Designing a minibinder against an S-layer homology domain-containing protein

A phenylalanine lies among aliphatic side chains at the binding site of this target, the S-layer homology domain-containing protein from Agathobaculum butyriciproducens. The starting minibinder has 65 residues and meets the site with two helices.

Target sequence, possibly a single domain of the protein: MIGNKAVYAGWKAAGMPDMLNGDDHFAYIVGYSDKTVHPQNGITRVAVATIFFRLLTDKVRDANSTLTNNYSDISRGIWYDHAVSTLSKMGIVKGDSHGRFGPNAPITCAEAMTLIDRVLNRLPESRDDLLNGMIQWSDNTDTSKWYYLVVQEAANSHYDDIKSDHHEKWTKLRDTRDWTQVEK

Starting binder: MSRRERRRERRRRRRERLSEVIEMADSLFILEAEKDPNSPEARRARRYIRRAVERALDELDAHDQ

Co-folded model of the target and the binder:
Amino acid sequence: MIGNKAVYAGWKAAGMPDMLNGDDHFAYIVGYSDKTVHPQNGITRVAVATIFFRLLTDKVRDANSTLTNNYSDISRGIWYDHAVSTLSKMGIVKGDSHGRFGPNAPITCAEAMTLIDRVLNRLPESRDDLLNGMIQWSDNTDTSKWYYLVVQEAANSHYDDIKSDHHEKWTKLRDTRDWTQVEK
Amino acid sequence: MSRRERRRERRRRRRERLSEVIEMADSLFILEAEKDPNSPEARRARRYIRRAVERALDELDAHDQ
């Protein structure tokens, strides 16, 4: 028996596990139909789980896919059922001592994106690293806001190169992935 | 109290507010590391996630000026 599958588990050279898609820079935030992203609104535990579900590689997501969970506060067929169930099966999220998943809004969306972009190493340094044809979200137009780049990175799909200082430079815009196909 | 003490308190509160995002991200790295926890790859992954979290907190703290 080969007991050392972890040696072949596919850690990326930087130490990011292969289960995370750090190579494709799809927008993991899909804005509202009125072209807003609400960067300063609270973000729920469910929304964060959905983001991480999107950021799994297709291989890992498909291998762990389930609609089965034991949470008393998650109804079959609710839009986040698949994401929460899959992440729970993988051990990434847990319920409370009463068997509830427990939605929570601990931070703003911009704060969550800051951590997520650091985890993914998706880090433009300045506006010069972005592209003019990108989606301009109507509530993220003030380029002096500390969260401006973080929000544009999270909410625009693109290809990139990594610069010598390890920040990214966007090279070409790309279509946003239809996450409803993955999450249904 | 002192500026230093206020900065430490703000950072602690921020870490608590981010705790669920940090825990989810950390779980992704821990699950892979559990396969061979003493490997050089597992050590790099733990350093990576720890460093990413601390840098994000540094960045957010700088914006609270």
């Amino acid at each position: 028996m080969i007991g050392n599958k972890a040696v072949y588990a596919g850690w990326k050279a930087a130490g990011m596990p292969d289960m995370l898609n750090g190579d494709d820079h799809f927008a993991y935030i899909v804005g509202y139909s009125d072209k807003t992203v609400h960067p300063q609104n609270g973000i729920t535990r469910v929304a964060v789980a959905t983001i991480f579900f999107r950021l799994l590689t297709d291989k890992v997501r498909d291998a762990n896919s389930t609609l089965t969970n034991n949470y008393s506060d998650i109804s079959r067929g609710i839009w986040y059922d698949h994401a929460v169930s899959t992440l729970s099966k993988m051990g990434i999220v847990k319920g409370d001592s009463h068997g509830r998943f427990g939605p929570n809004a601990p931070i703003t969306c911009a704060e969550a994106m800051t951590l997520i972009d650091r985890v993914l190493n998706r880090l433009p340094e300045s506006r010069d690293d972005l592209l003019n044809g990108m989606i301009q979200w109507s509530d993220n137009t003030d380029t002096s806001k500390w969260y401006y780049l973080v929000v544009q990175e999270a909410a625009n799909s693109h290809y990139d190169d990594i610069k010598s200082d390890h920040h990214e430079k966007w090279t070409k815009l790309r279509d946003t992935r239809d996450w409803t196909q993955v999450e249904k | 109290m002192s500026r230093r003490e206020r900065r430490r308190e703000r950072r602690r509160r921020r870490r608590e507010r981010l705790s669920e995002v940090i825990e989810m991200a950390d779980s992704l790295f821990i699950l892979e590391a559990e396969k061979d926890p003493n490997s050089p790859e597992a050590r790099r992954a733990r350093r990576y996630i720890r460093r990413a979290v601390e840098r994000a907190l540094d960045e957010l703290d700088a914006h609270d000026q």

All structures and effects described here come from computed predictions of the complex, and none is measured. Each round mutates the current lead, meaning the best design so far.

In round 1, the binder receives M24L and Y48E. M24 rests against target V48, A49, F52 and V93, while Y48 touches target G15 and V119 and hydrogen-bonds to the V119 backbone. Would these mutations hurt how the binder sticks?

Result: Yes, they are predicted to hurt badly, and both are dropped. No reliable bound arrangement emerges. Putting a charge where an aromatic ring packs may be costly, but the two effects cannot be separated.

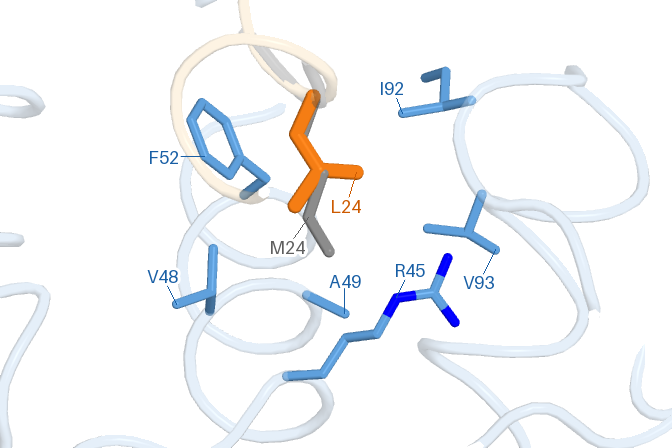
M24L beside target V48, A49, F52 and V93, with the old side chain in gray, the new one in orange and target residues in blue. Throughout, dashed lines are the polar contacts of just the one model drawn; the text counts only contacts that most of the models share.

Round 2 tries Y48F alone, removing the hydroxyl from the binder tyrosine next to target G15 and V119. Is binding better afterward, or not?

Result: It is predicted to be worse, so tyrosine stays. The binder's placement becomes uncertain even with a ring present, suggesting that the hydrogen bond to the target V119 backbone matters.

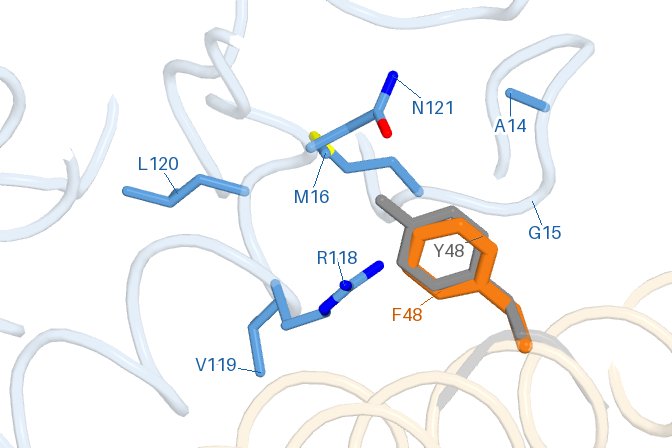
Y48F near target G15, M16 and V119.

Round 3 makes D26E in binder helix 1, where the aspartate has no consistent contact with the target. How does this variant bind compared with the current lead?

Result: It is predicted to bind more tightly, and D26E is carried forward. The glutamate has no consistent partner either, so the contacts do not explain the gain.

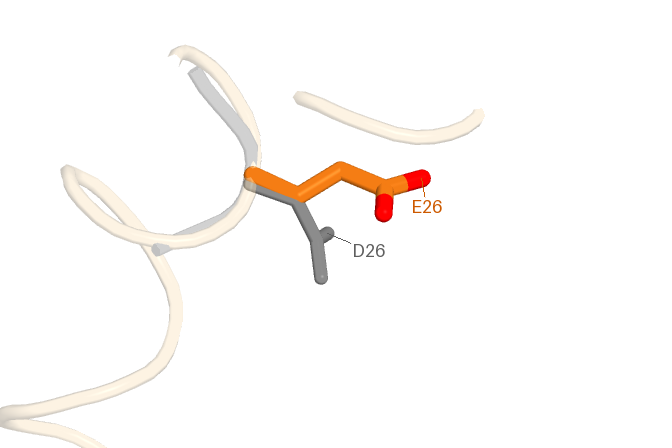
D26E, with no target residue near enough to draw.

Round 4 introduces L60N in binder helix 2. The leucine lies against target E111, T114 and W146. How would this change engagement with the target?

Result: It greatly weakens predicted engagement and is discarded. The complex has no dependable geometry, probably because a small polar amide cannot replace leucine's nonpolar contact with the tryptophan.

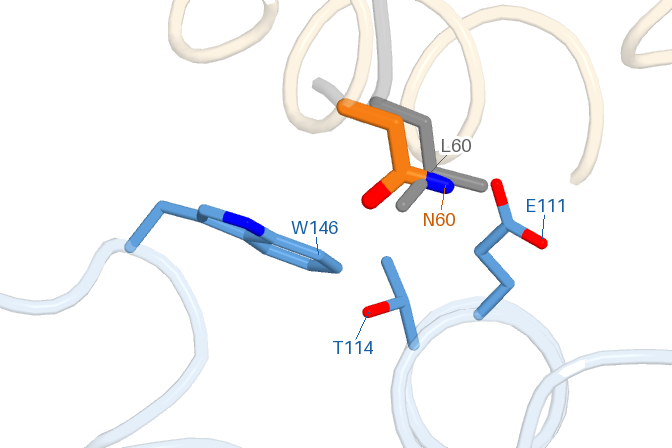
L60N beside target E111, T114 and W146.

Round 5 tests A45R, at a binder alanine that only grazes target G15. Would this disrupt binding?

Result: No, predicted binding looks about the same, and the current lead stands. The arginine reaches target G15 and P17, and binder F29 also meets G15, but binder A52 loses target R118. These shifts may offset one another.

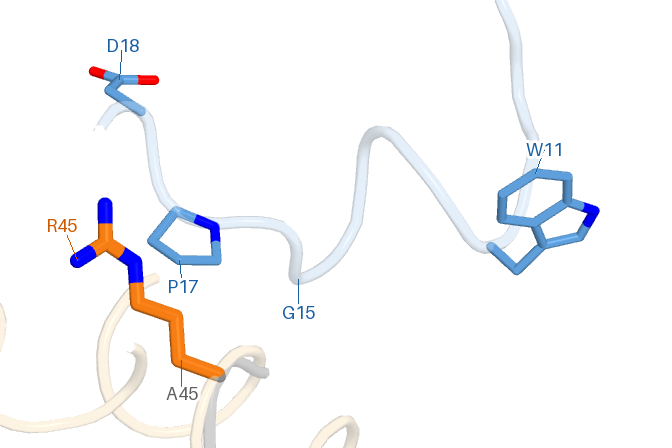
A45R near target G15, P17 and D18.

Round 6 brings L28F to binder helix 1. The leucine occupies a hydrophobic pocket formed by target M19, L20, F52 and I92. Does binding improve, or not?

Result: Yes, predicted binding is better, and L28F joins the current lead. Phenylalanine keeps those neighbors and also reaches target L56, so its ring likely fits the pocket more snugly.

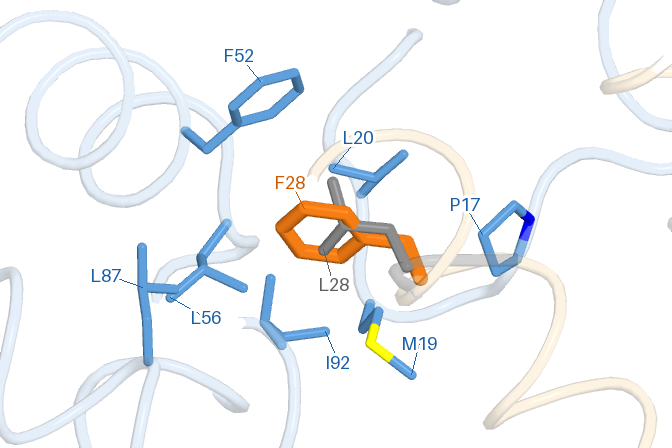
L28F among target M19, L20, F52, L56 and I92.

Round 7 makes L60S, replacing the binder leucine that meets target E111, T114 and W146. How does this variant's binding compare with the current lead's?

Result: It is predicted to bind far more weakly and is set aside. No convincing docked position appears. Serine is probably too small and polar to cover this patch.

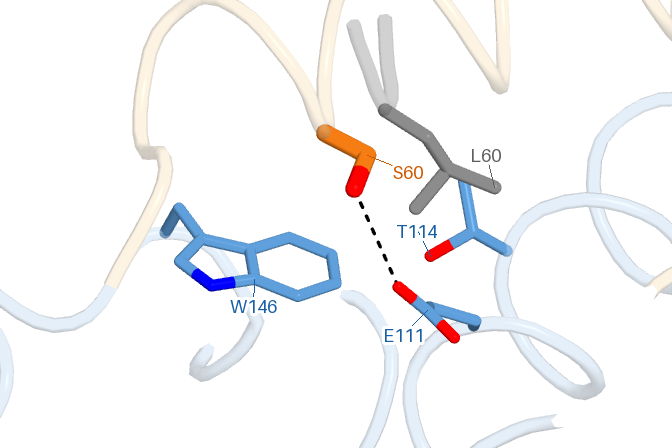
L60S with target E111, T114 and W146.

Round 8 tries L60K, putting a long, positively charged side chain where the same leucine touches target E111, T114 and W146. What would that do to engagement?

Result: Computed engagement weakens sharply, so leucine remains. The binder cannot be placed reliably. Any attraction to target E111 apparently fails to make up for losing a branched hydrophobic side chain.

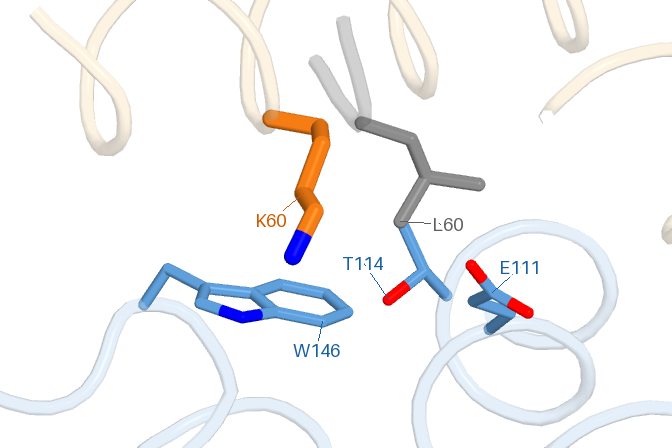
L60K next to target E111, T114 and W146.

Round 9 tests R44Y in binder helix 2, where the arginine just brushes target A14 and G15. Would the swap disrupt binding?

Result: No, binding looks undisturbed in the prediction, and the current lead is unchanged. Tyrosine settles against target A14, but an alanine presumably offers too little surface to matter.

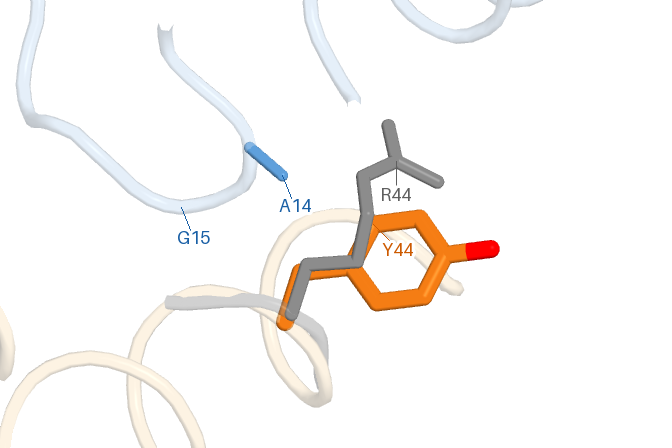
R44Y near target A14 and G15.

Round 10 combines S27D and F28Q. Binder S27 touches target I92 and hydrogen-bonds to its backbone, while F28 fills the pocket around target F52. Would this pair hurt the binder's grip?

Result: Yes, a large loss is predicted, and neither is kept. The binding mode becomes uncertain. Glutamine may suit the oily pocket poorly, and a charged aspartate cannot donate a hydrogen bond as serine can, so either could be responsible.

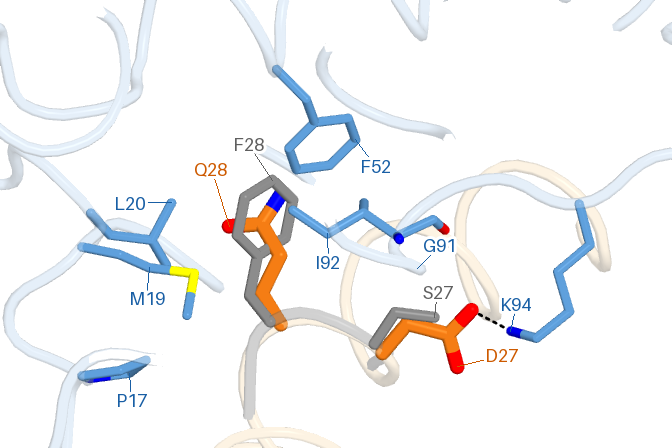
S27D and F28Q near target M19, L20, F52 and I92.

Round 11 pairs L31W with E32V. Binder L31 contacts target G91 and I92, and binder E32 lies against target P17, close to the like charge of D18. Is binding better with these, or not?

Result: It is predicted to be far worse, and the pair is dropped. Tryptophan meets target M19 and M90 and hydrogen-bonds to the M90 backbone, while valine keeps P17. Binder F29, however, loses target L20 and V119, hinting that the pair disturbs neighboring packing.

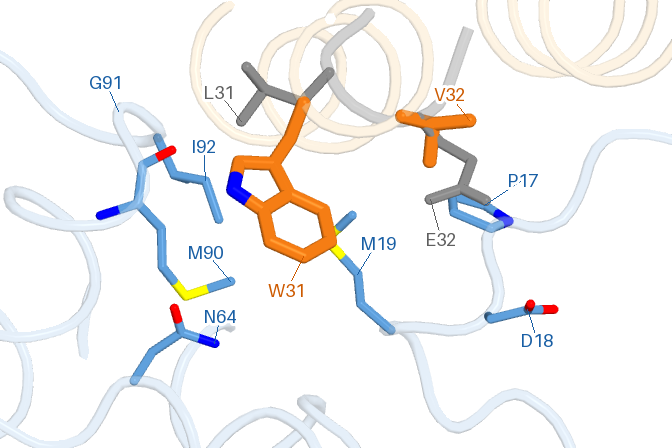
L31W and E32V beside target P17, D18, M19, M90 and I92.

Round 12 introduces V21N and A56Q. Binder V21 touches target V48, I107 and L115, and binder A56 touches target L115 and R118. How would these mutations alter engagement?

Result: They severely weaken predicted engagement and are not retained. No well-defined complex results. Both put polar amides beside the nonpolar target L115, a plausible cost, although neither is tested alone.

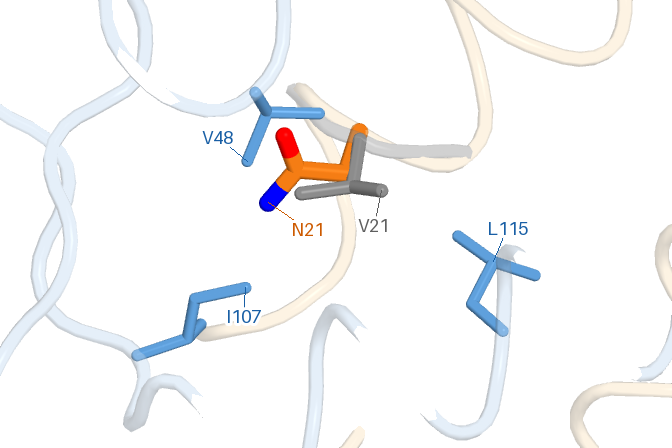
V21N among target V48, I107 and L115.

Round 13 makes F28W, enlarging the binder ring that contacts target M19, L20, F52, L56 and I92. Would it disrupt binding?

Result: Yes, modelled binding is heavily disrupted, so phenylalanine stays. Tryptophan reaches target L55 and binder M24 gains target R45, but binder positions 28 and 31 both lose target I92. The larger ring seems to overfill the pocket.

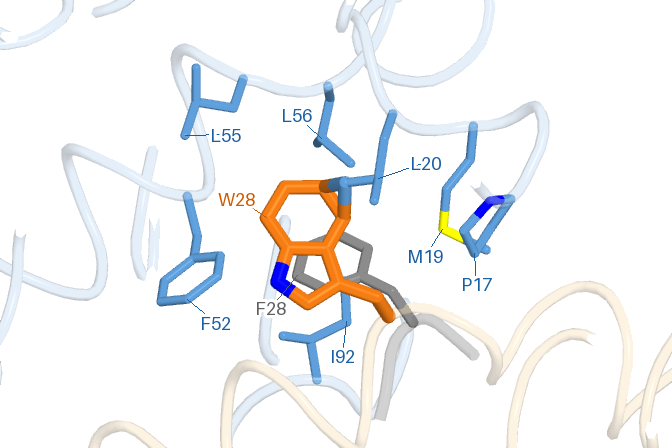
F28W among target M19, L20, F52, L55, L56 and I92.

Round 14 tries I22Q with F29M. Binder I22 leans on target L115, and binder F29 on target P17, L20 and V119. Would these hurt how the binder holds on?

Result: Yes, they are expected to hurt a great deal and are discarded. Glutamine only skims target L115, and methionine only skims P17. Binder F28 and L31 gain neighbors, but binder A25 loses target F52, and S27 loses its hydrogen bond to target I92. Thinner hydrophobic packing at either mutated position could explain the drop.

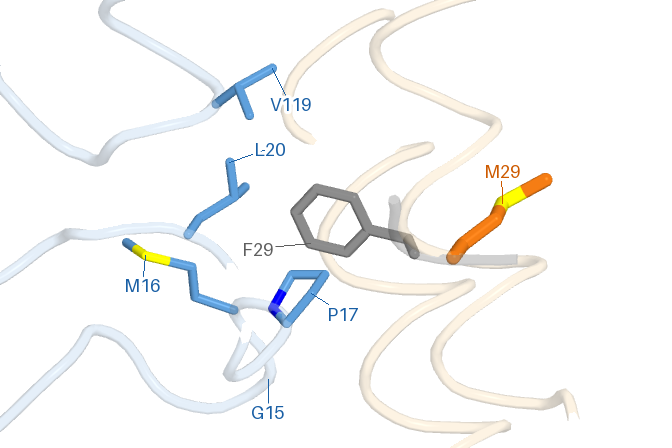
F29M near target M16, P17, L20 and V119.

Round 15 combines E20W and E34R. Binder E20 lies along target R45 and forms a salt bridge with it, whereas binder E34 has no regular partner on the target. Does binding improve, or not?

Result: Yes, predicted binding is far better, and both enter the current lead. Tryptophan spreads across target T44, R45, V48, N104 and I107 and hydrogen-bonds to the A105 backbone. Binder R17 gains a hydrogen bond to the target P106 backbone, though binder V21, A25 and I49 lose some packing. R34 makes no steady contact, so the tryptophan is the likelier cause, but no variant isolates it.

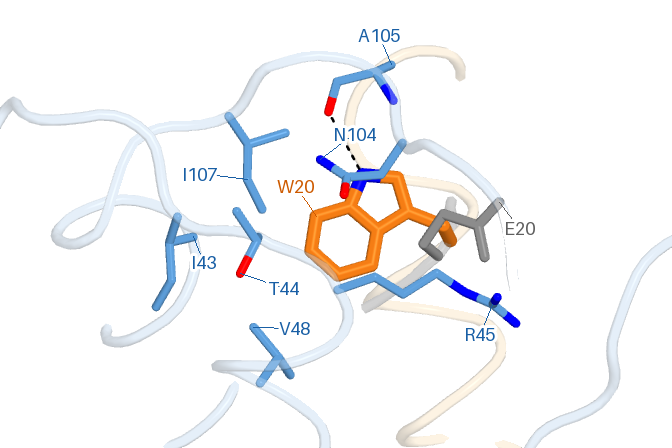
E20W beside target T44, R45, V48, N104, A105 and I107.

Round 16 makes L18I, changing the branching of a binder side chain that rests on target I107. Would this hurt binding?

Result: Yes, it is predicted to hurt, and leucine is kept. Isoleucine still touches I107, and binder V21 regains target V48, so the contacts leave the loss unexplained. Isoleucine's lower preference for helices may contribute.

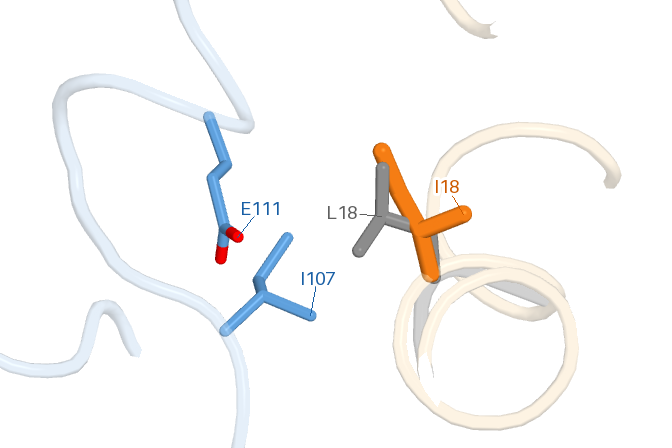
L18I near target I107 and E111.

Round 17 tests L18Y, placing an aromatic ring where that binder leucine meets target I107. Is binding better, or not?

Result: It is computed to be worse, and the current lead stands. Tyrosine keeps I107, contacts target E111 and hydrogen-bonds to it. Meanwhile binder R14 loses its salt bridge to E111, and binder Y48 loses target A13. The new bond may displace a more useful interaction.

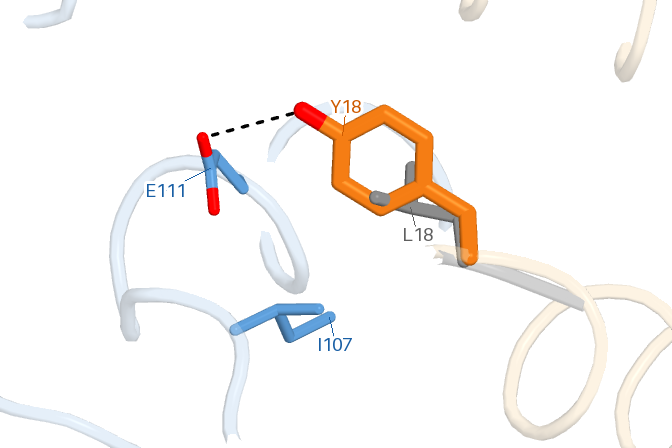
L18Y beside target I107 and E111.

Round 18 pairs R17T with R55K. Binder R17 forms a salt bridge with target E111 and a hydrogen bond to the P106 backbone, while binder R55 touches the similarly charged target R118. How does this variant bind relative to the current lead?

Result: It is predicted to bind more weakly and is not adopted. Threonine makes only glancing contact with target A105, P106 and I107, lysine keeps the same relationship with R118, and binder Y48 loses target A13. Losing R17's polar bonds is a plausible cause, though the mutations are not separated.

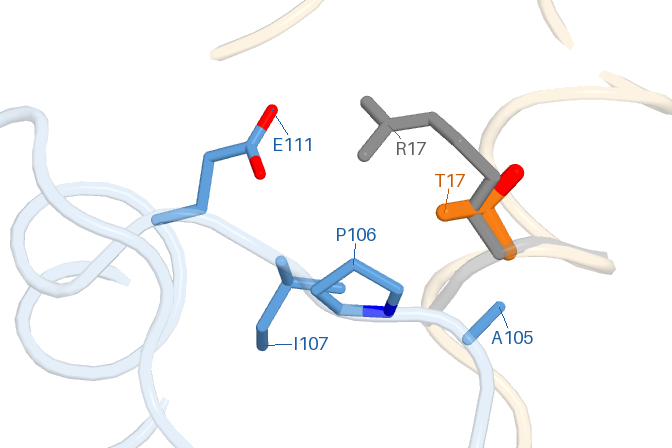
R17T near target A105, P106, I107 and E111.

The best design overall comes from round 15. It carries E20W, D26E, L28F and E34R, has a confidently modelled interface, and is predicted to bind far better than the start.

Final binder: MSRRERRRERRRRRRERLSWVIEMAESFFILEARKDPNSPEARRARRYIRRAVERALDELDAHDQ

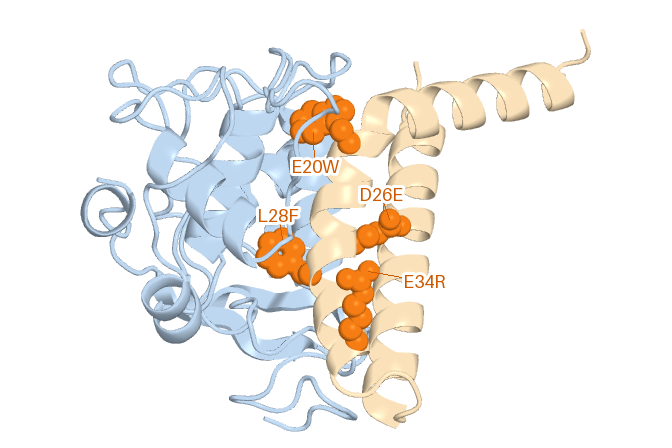
The whole final complex, with the target in pale blue, the binder in pale orange and side chains that differ from the start as orange spheres.

Against this target, the predictions favor a closely fitted hydrophobic face with polar bonds around its edges. On binder helix 1, phenylalanine at 28 suits the pocket around target F52 better than leucine or tryptophan, and leucine at 18 does better than isoleucine or tyrosine. On helix 2, they favor tyrosine at 48, bonded to the target V119 backbone, and leucine at 60 against target W146. Glutamate at binder position 26 also helps, for no evident reason.

Paired mutations give less certain support for tryptophan at binder position 20 together with arginine at 34, for arginine at 17 facing target E111, and for keeping the binder's nonpolar V21, F29, L31 and A56. Extra contacts at binder positions 44 and 45 bring no predicted gain. The predictions argue against polar or charged replacements in the hydrophobic face, and against added bulk that makes new contacts at the expense of existing ones.